This site on a glutaredoxin from Saprolegniaceae mixes oily side chains with polar groups across helices, strands and loops. A nanobody has to cover the oily parts without stripping water from polar atoms that it leaves unpartnered. All structures and binding outcomes here come from computation, not measurement.

Target sequence: MSVYQRIQREIDTHTVMLYIKGTREAPEAGFSSQVVAVFRTLDVDFGVANLLECAELRQAIKDFSNWPTIPQIFIRGKFLGGSDTLLEMYKSGELERILGLSP

Starting nanobody: QVQLVESGGGLVQAGGSLRLSCAASGSISSISNVGWYRQAPGKERELVAAIGLSGGSTYYADSVKGRFTISRDNAKNTVYLQMNSLKPEDTAVYYCAANNGYYGTKYWGQGTQVTVSS

Modelled complex:
């Protein structure tokens, strides 16, 4: 199974899928931990792929999304953005609307 | 089926400006994330600028920061690359790419040539 097939399966099977440095339990400090904190605060289930485990996956996710930096967030199979985009949408309330958490 | 069409390339003197357009059409109602890439002869294709769905998240390669500006018009389903203060080393074929996430497929335009003469 190719790394791109892995990415596609992951984003199709999780409503929220995160490509970060570190694990769900121990995200790397900085941008990865900020992203995890947002979804923990919202009490939303999310998948995590730890890009420190696989250099091929780390490069592949960048090619897949046309986005050169980590972390990367996918919601309902679509690339949302990186940490800056996520934080902006969280502050505006748009993230909660996309996730169906507010009218 | 998504089609991406680049336009706006051409020949320009160093110090000049060009504006590239990437128009998306086909069965897709919007593009979520678009990257502009370039490829000079004998070199690998490199990402120059990218813009996210909101239009507020942008990325620029160090070689173009302060000179290039990426923007989008969602009503027209089009992404633009304003290239100012052009240098001969900016000479390349410029491609736009989008991944709309359905099957891991990345869509590429056919490219538009930008040539900067000294």
């Amino acid at each position: 199974m190719s790394v791109y097939q892995r990415i596609q399966r992951e984003i199709d099977t999780h409503t929220v899928m995160l490509y970060i440095k570190g694990t769900r339990e121990a995200p790397e400090a900085g941008f990865s931990s900020q992203v995890v904190a947002v979804f923990r605060t919202l009490d939303v289930d999310f998948g995590v792929a730890n890009l420190l485990e696989c250099a091929e996956l780390r490069q592949a996710i960048k090619d897949f999304s046309n986005w050169p930096t980590i972390p990367q967030i996918f919601i309902r199979g679509k690339f949302l953005g990186g940490s800056d985009t996520l934080l902006e949408m969280y502050k505006s309330g748009e993230l909660e609307r996309i996730l169906g958490l507010s009218p | 089926q998504v089609q991406l069409v680049e336009s706006g390339g051409g020949l320009v003197q160093a110090g000049g400006s060009l504006r590239l357009s990437c128009a998306a059409s086909g069965s897709i109602s919007s593009i979520s994330n678009v990257g502009w890439y370039r490829q000079a002869p004998g070199k690998e294709r490199e990402l120059v600028a990218a813009i996210g769905l909101s239009g507020g998240s942008t990325y620029y390669a160090d070689s173009v920061k302060g000179r290039f500006t990426i923007s989008r018009d969602n009503a027209k389903n089009t992404v633009y690359l304003q290239m100012n203060s052009l240098k001969p080393e900016d000479t390349a074929v410029y491609y736009c790419a989008a991944n709309n996430g359905y099957y891991g497929t990345k869509y590429w335009g056919q490219g538009t040539q930008v040539t900067v003469s000294s």

Numbering runs sequentially along each chain, rather than following an antibody scheme. Substitutions are always in the nanobody, and the glutaredoxin's residues are labelled "target". Each round is compared with the current lead, initially the starting design.

## Round 1: G52A + S54L + S57G

All three positions lie in CDR2. The starting design cannot be placed reliably on the target, so their original contacts are unknown. The combination is expected to enhance affinity and becomes the current lead.

A52 now rests against target W67 and F79, L54 meets target L80, and G57 grazes target W67 and T85. Added nonpolar surface plausibly anchors the loop, though no single substitution can take the credit.

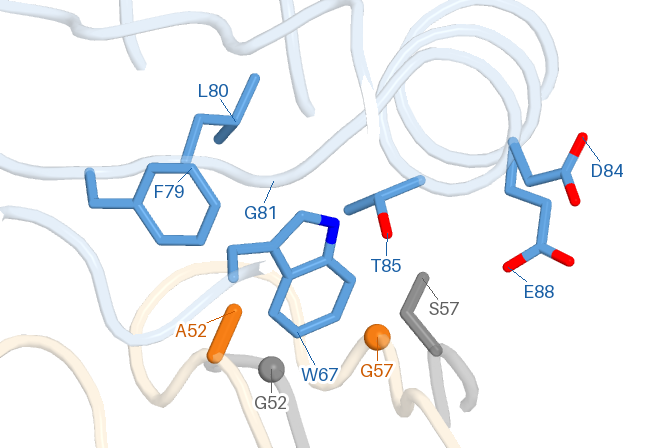
S57G and G52A near target W67, F79 and T85, with old side chains gray, new ones orange and target residues blue. Dashes in these pictures mark polar contacts in a single prediction; the discussion ignores those that don't recur across predictions.

## Round 2: K106D

K106, in CDR3, hydrogen-bonds to target N66 and the backbone of target D63. Reversing its charge is expected to reduce affinity sharply, so the lead stands.

The variant has no dependable binding mode. Aspartate is shorter, cannot donate hydrogen bonds as lysine does, and may be repelled by target D63.

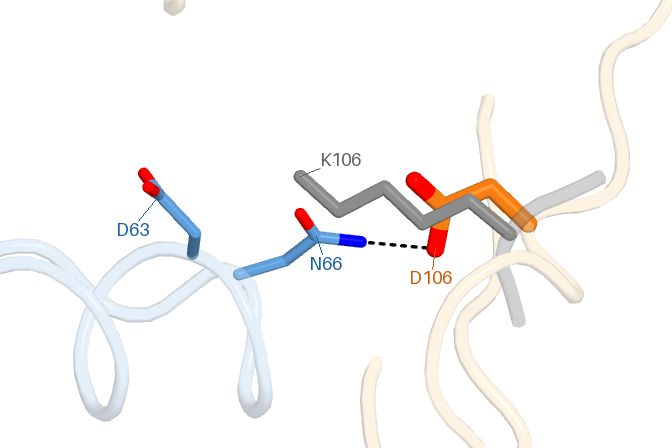
K106D with target D63 and N66.

## Round 3: G55S

G55, in CDR2, only brushes target L80, T85 and M89. Serine here is expected to enhance affinity greatly and is carried forward.

S55 hydrogen-bonds to the backbone of target L80 and sits against target L80 and M89. A small polar side chain apparently satisfies a backbone group while fitting between oily neighbours. Elsewhere, S32 gains a bond to the target F79 backbone and N99 reaches target F64, while N33 loses its bond to target S65 and Y103 lets go of target Q8.

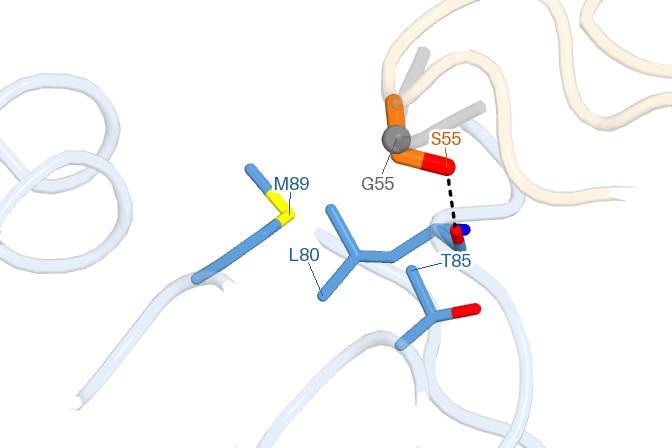
G55S with target L80, T85 and M89.

## Round 4: A52V + G57L + Y103L

A52 contacts target F79, G57 skims target W67 and T85, and Y103 in CDR3 lies against target Q5. Together these substitutions are expected to reduce affinity considerably and are dropped.

Yet V52 adds target W67, L57 presses on target W67, G81 and T85, and L103 adds target Q8. Meanwhile, S55 loses target M89 and S32 loses target K78. Extra bulk may shift CDR2 out of its seat, so more contact need not mean a better fit.

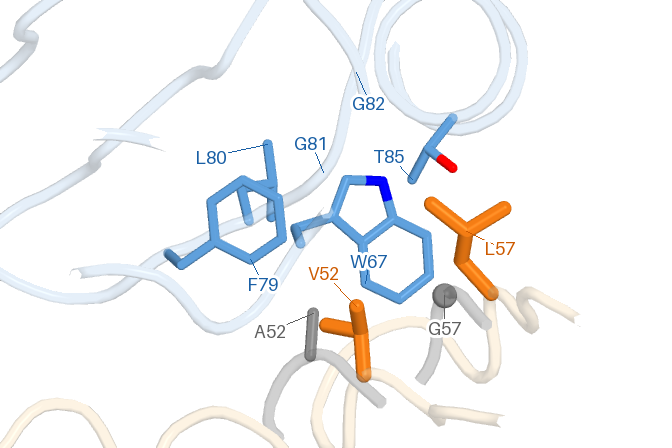
A52V and G57L near target W67, F79, G81 and T85.

## Round 5: L54F + N99K + G101S

L54 touches target L80, while in CDR3 N99 meets target F64 and G101 lightly contacts target Q8. This set is expected to reduce affinity substantially, leaving the lead unchanged.

F54 spreads across target K78, L80 and I98, K99 keeps target F64, and the S101 backbone bonds to target Q8. However, S32 loses target K78 and its bond to target F79. The new ring may compete with CDR1 along this strand, although the other substitutions could also be responsible.

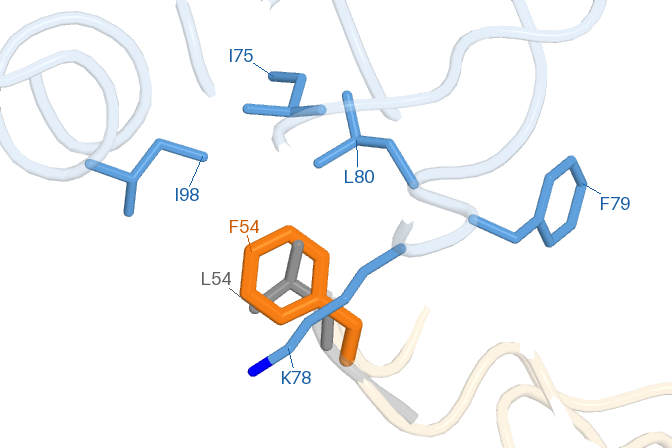
L54F near target K78, L80 and I98.

## Round 6: S32I + S55G + Y103V

S32, in CDR1, contacts target K78 and F79 and bonds to the latter's backbone. S55 holds target L80 and M89, and Y103 meets target Q5. The variant is expected to reduce affinity markedly and is discarded.

I32 retains only nonpolar contact with target F79, G55 loses the backbone bond, and V103 moves to target Y4. Undoing round 3 is probably a major cost, since that round tests serine against glycine alone.

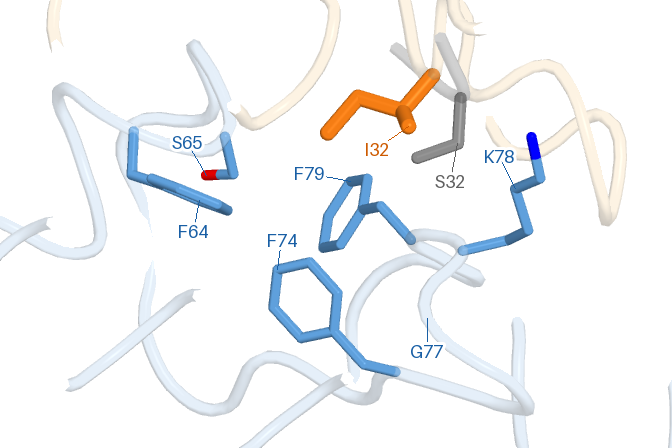
S32I near target K78 and F79.

## Round 7: T58M

T58, in CDR2, makes only glancing contact with target W67. Methionine is expected to leave affinity essentially unchanged, and threonine stays.

M58 is just as peripheral, so its longer side chain seems to find nothing useful to cover. N33 trades a bond to target N66 for bonds to the target F64 and S65 backbone, with no evident net benefit.

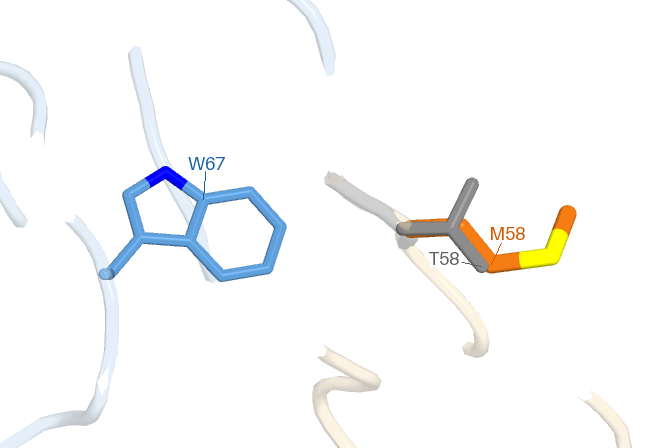
T58M beside target W67.

## Round 8: S55D + A98D + N100Y

S55 bonds to the target L80 backbone beside target M89. In CDR3, A98 and N100 just graze target N66 and Q8, respectively. The trio is expected to reduce affinity severely and is not kept.

No reliable complex emerges. Two new carboxylates could be costly to remove from water, but this round cannot separate their effects from the tyrosine's.

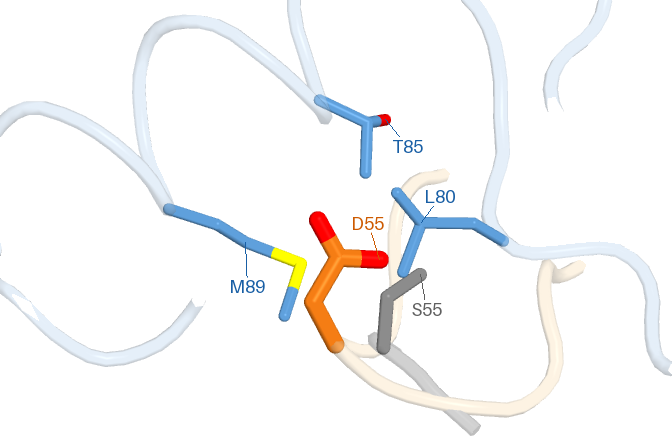
S55D with target L80, T85 and M89.

## Round 9: S55D

The same serine, with its contacts to target L80 and M89, is now changed alone. This too is expected to reduce affinity sharply, so S55 remains.

Again the nanobody has no well-defined placement, and this substitution would suffice to explain round 8. A charge probably fares badly between leucine and methionine, and aspartate lacks serine's donor hydroxyl.

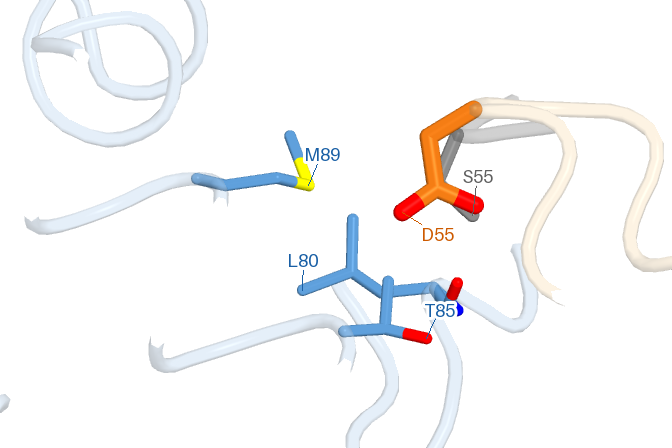
S55D near target L80, T85 and M89.

## Round 10: S32N + N33V + K106T

In CDR1, S32 contacts target K78 and F79, including a backbone bond, while N33 touches target S65 and F79 and bonds to target N66. K106 bonds to target D63 and N66. The combination is expected to enhance affinity and becomes the current lead.

N32 keeps both neighbours without the bond, V33 nestles against target W67 and F79, and T106 retains the bond to target N66. A52 and Y59 also gain contact with target W67 and T69, respectively. Covering the aromatic pair with valine may outweigh the lost hydrogen bonds, though that substitution is not isolated. Position 106 evidently need not be positive.

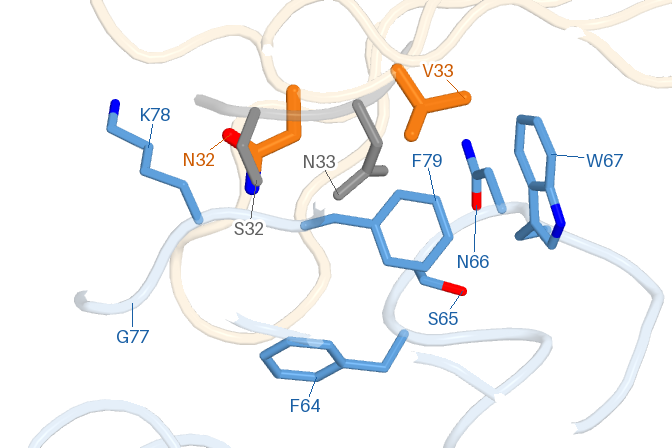
N33V and S32N near target W67, K78 and F79.

## Round 11: S55H

S55 still provides its backbone bond to target L80 and its contact with target M89. Histidine is expected to reduce affinity and is set aside.

H55 lies against target T85 and M89 but loses target L80. The ring is probably too large to occupy serine's position. Glycine, aspartate and histidine all fall short, which points to a small, neutral hydrogen-bonding group.

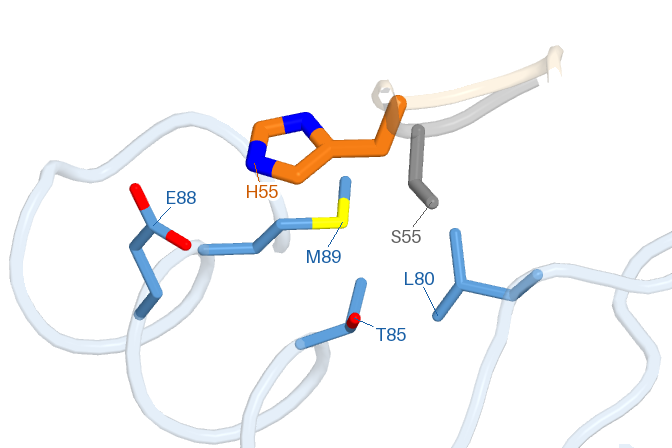
S55H with target L80, T85 and M89.

## Round 12: L54F + T58V + T106I

L54 contacts target L80, T58 brushes target W67 and T85, and T106 bonds to target N66. These substitutions are expected to reduce affinity, so none is retained.

F54 again reaches target K78, L80 and I98, V58 remains marginal, and I106 makes no lasting contact. Losing threonine's hydroxyl is a plausible cost, even though Y37 picks up a bond to target N66. The phenylalanine, present in round 5 as well, may also contribute.

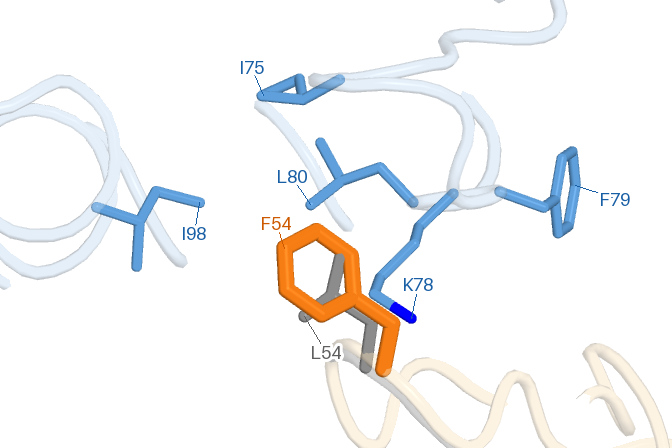
L54F with target K78, L80 and I98.

## Round 13: S30T + Y59T + Y103R

S30, in CDR1, skims target K78, and Y59, in CDR2, covers target W67, P68 and T69. In the current lead, Y103 lies along target Q5 and Q8, its backbone bonded to Q8. The variant is expected to reduce affinity, and the lead holds.

T30 has no persistent contact, T59 loses target T69, and R103 only grazes target Y4, Q8 and F64. Removing two broad rings likely sacrifices close packing against both the target's loop and its first helix.

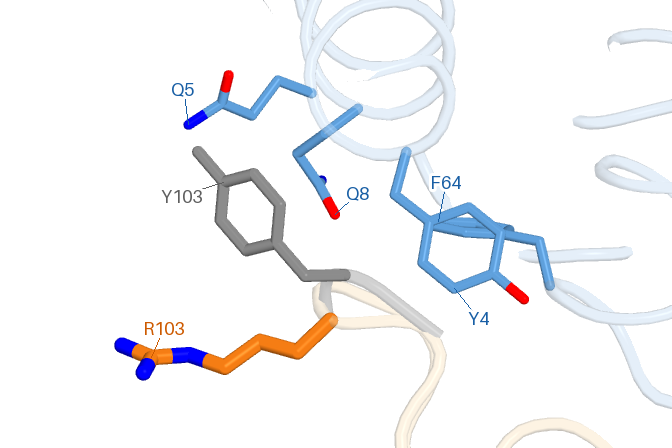
Y103R with target Y4, Q5, Q8 and F64.

## Round 14: A52V + G57M + N99Y

A52 sits against target W67 and F79, and G57 lightly touches target W67 and T85. N99 contacts target S65 and N66 and bonds to the target F64 backbone. Enlarging all three is expected to reduce affinity drastically, and the variant is dropped.

Its position on the target is unresolved. Crowding in CDR2, as suspected in round 4, or loss of the asparagine's bond could be responsible.

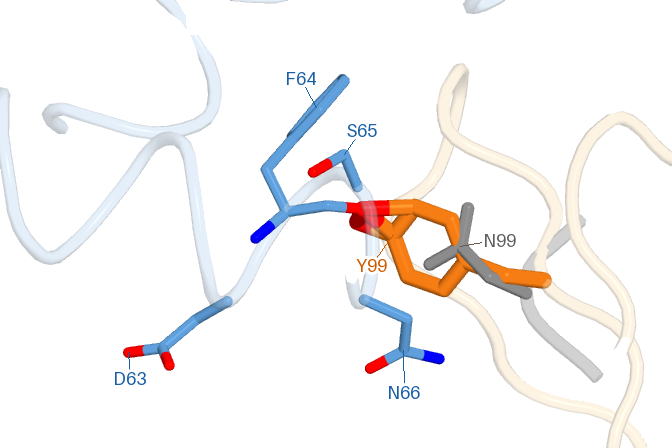
N99Y near target F64, S65 and N66.

## Round 15: G57F

G57 has only its faint contacts with target W67 and T85. Phenylalanine is expected to reduce affinity strongly, so glycine stays.

F57 reaches target T85 and E88, but S55 loses target M89 and Y59 loses target T69. A bulky side chain here seems to displace its neighbours, or the loop may need glycine's backbone freedom. Either reading fits the leucine and methionine variants too.

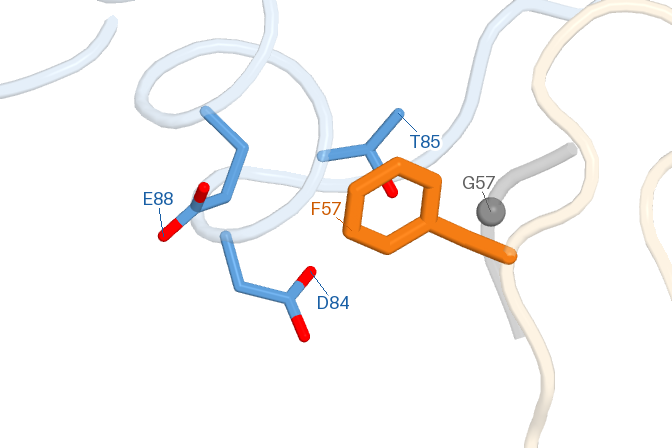
G57F with target D84, T85 and E88.

## Round 16: A50W + N99H + Y102Q

A50, in CDR2, rests against target W67. N99 bonds to the target F64 backbone, and Y102, in CDR3, grazes target Q8. The set is expected to reduce affinity heavily and is not adopted.

No trustworthy arrangement is found. Tryptophan may not fit where a methyl group already meets the target, and histidine may miss asparagine's bond, but neither is tested alone.

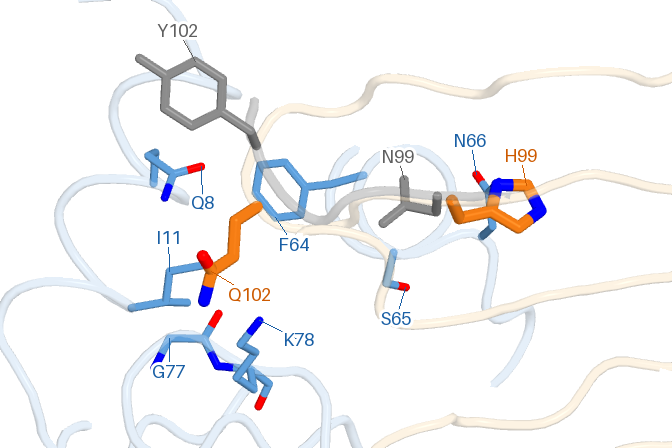
N99H and Y102Q, with the variant laid onto the earlier design's pose, near target Q8, F64, S65 and N66.

## Round 17: L53T

L53, in CDR2, has no consistent target contact. With threonine, affinity is expected to stay about the same, and leucine is retained.

T53 just brushes target K78, while A52 loses target W67. Position 53 appears to contribute little directly, despite lying between two interface residues.

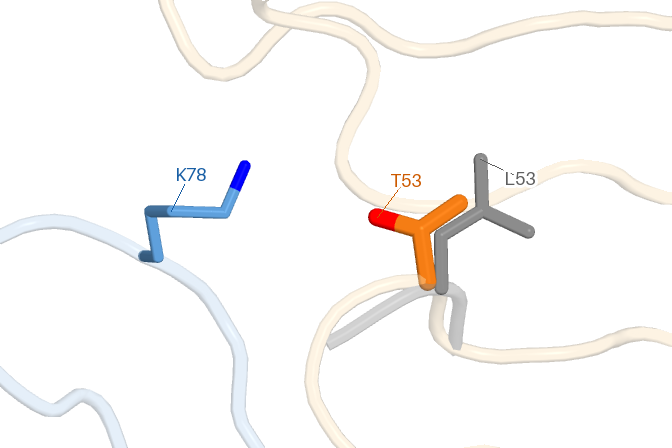
L53T beside target K78.

## Round 18: N100V

N100 makes no sustained contact with the target in the current lead. Valine is expected to enhance affinity and is carried forward.

V100 does not engage the target either, but the neighbouring G101 backbone gains a hydrogen bond to target Q8. The benefit is probably indirect, with the branched side chain favouring a CDR3 shape that presents this backbone to the helix.

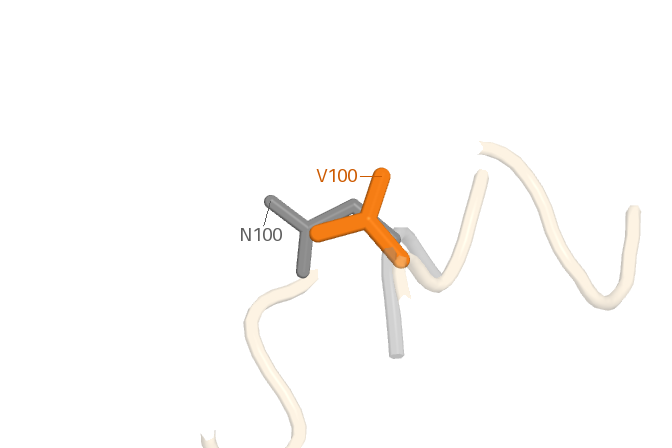
N100V, with no target residue close enough to be drawn.

## Round 19: Y59W

Y59 spans target W67, P68 and T69. Tryptophan is expected to make little difference to affinity, so tyrosine remains.

W59 keeps target W67 and P68 but loses target T69, and the bond from G101 to target Q8 disappears. Either aromatic ring seems able to cover this loop.

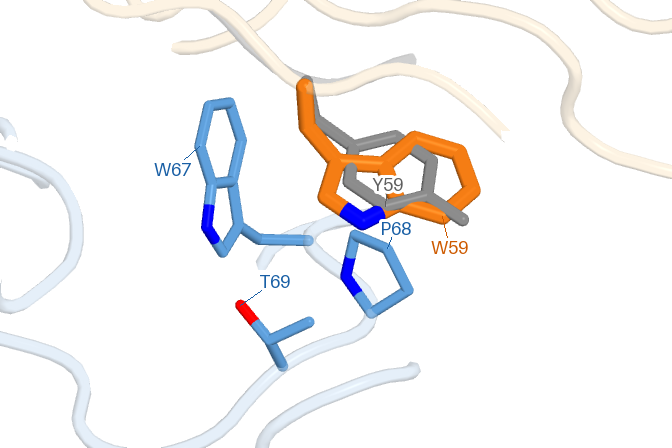
Y59W with target W67, P68 and T69.

## What this target wants

The best design overall comes from round 18 and carries S32N + N33V + G52A + S54L + G55S + S57G + N100V + K106T. It has a confidently modelled interface and far higher predicted affinity than the start.

Final nanobody: QVQLVESGGGLVQAGGSLRLSCAASGSISSINVVGWYRQAPGKERELVAAIALLSGGTYYADSVKGRFTISRDNAKNTVYLQMNSLKPEDTAVYYCAANVGYYGTTYWGQGTQVTVSS

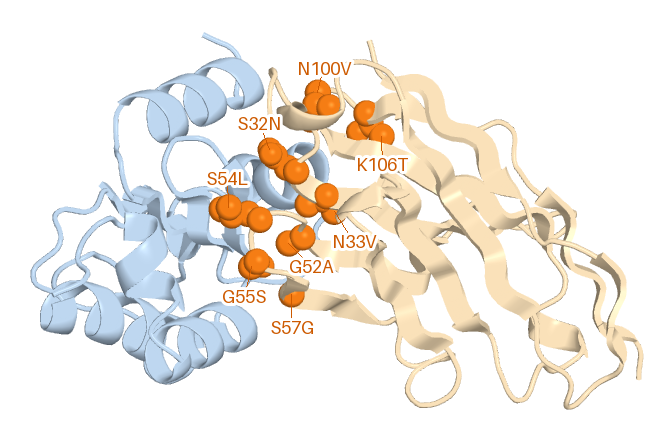
The whole final complex, with the target pale blue, the nanobody pale orange and side chains that differ from the start as orange spheres.

The predictions favor compact nonpolar side chains around target W67 and F79, supplied by V33, A50 and A52. Beside them, L54 covers target L80, an aromatic residue at 59 lies across the target's W67 to T69 loop, and framework L47 meets target P68. The clearest single preference is for serine at 55, small and neutral enough to bond to the target L80 backbone next to target M89.

Around this core, the models favor well-placed polar groups. N99 bonds to the target F64 backbone, T106 to target N66, and the S29 backbone to target K78. Y103 lies along target Q5 and Q8, and the G101 and Y103 backbones both bond to target Q8, probably helped by V100. The support for N99 and Y103 is less direct, because they are only ever replaced alongside other residues.

The predictions argue most clearly against aspartate at 55 or 106 and against large rings at 55 or 57. Bulkier residues at 50, 52, 54 and 99 are also suspect, though only from combined substitutions. Positions 53 and 58 tolerate the replacements tried. Overall, a close fit that preserves neighbouring contacts is favored over simply adding hydrophobic bulk.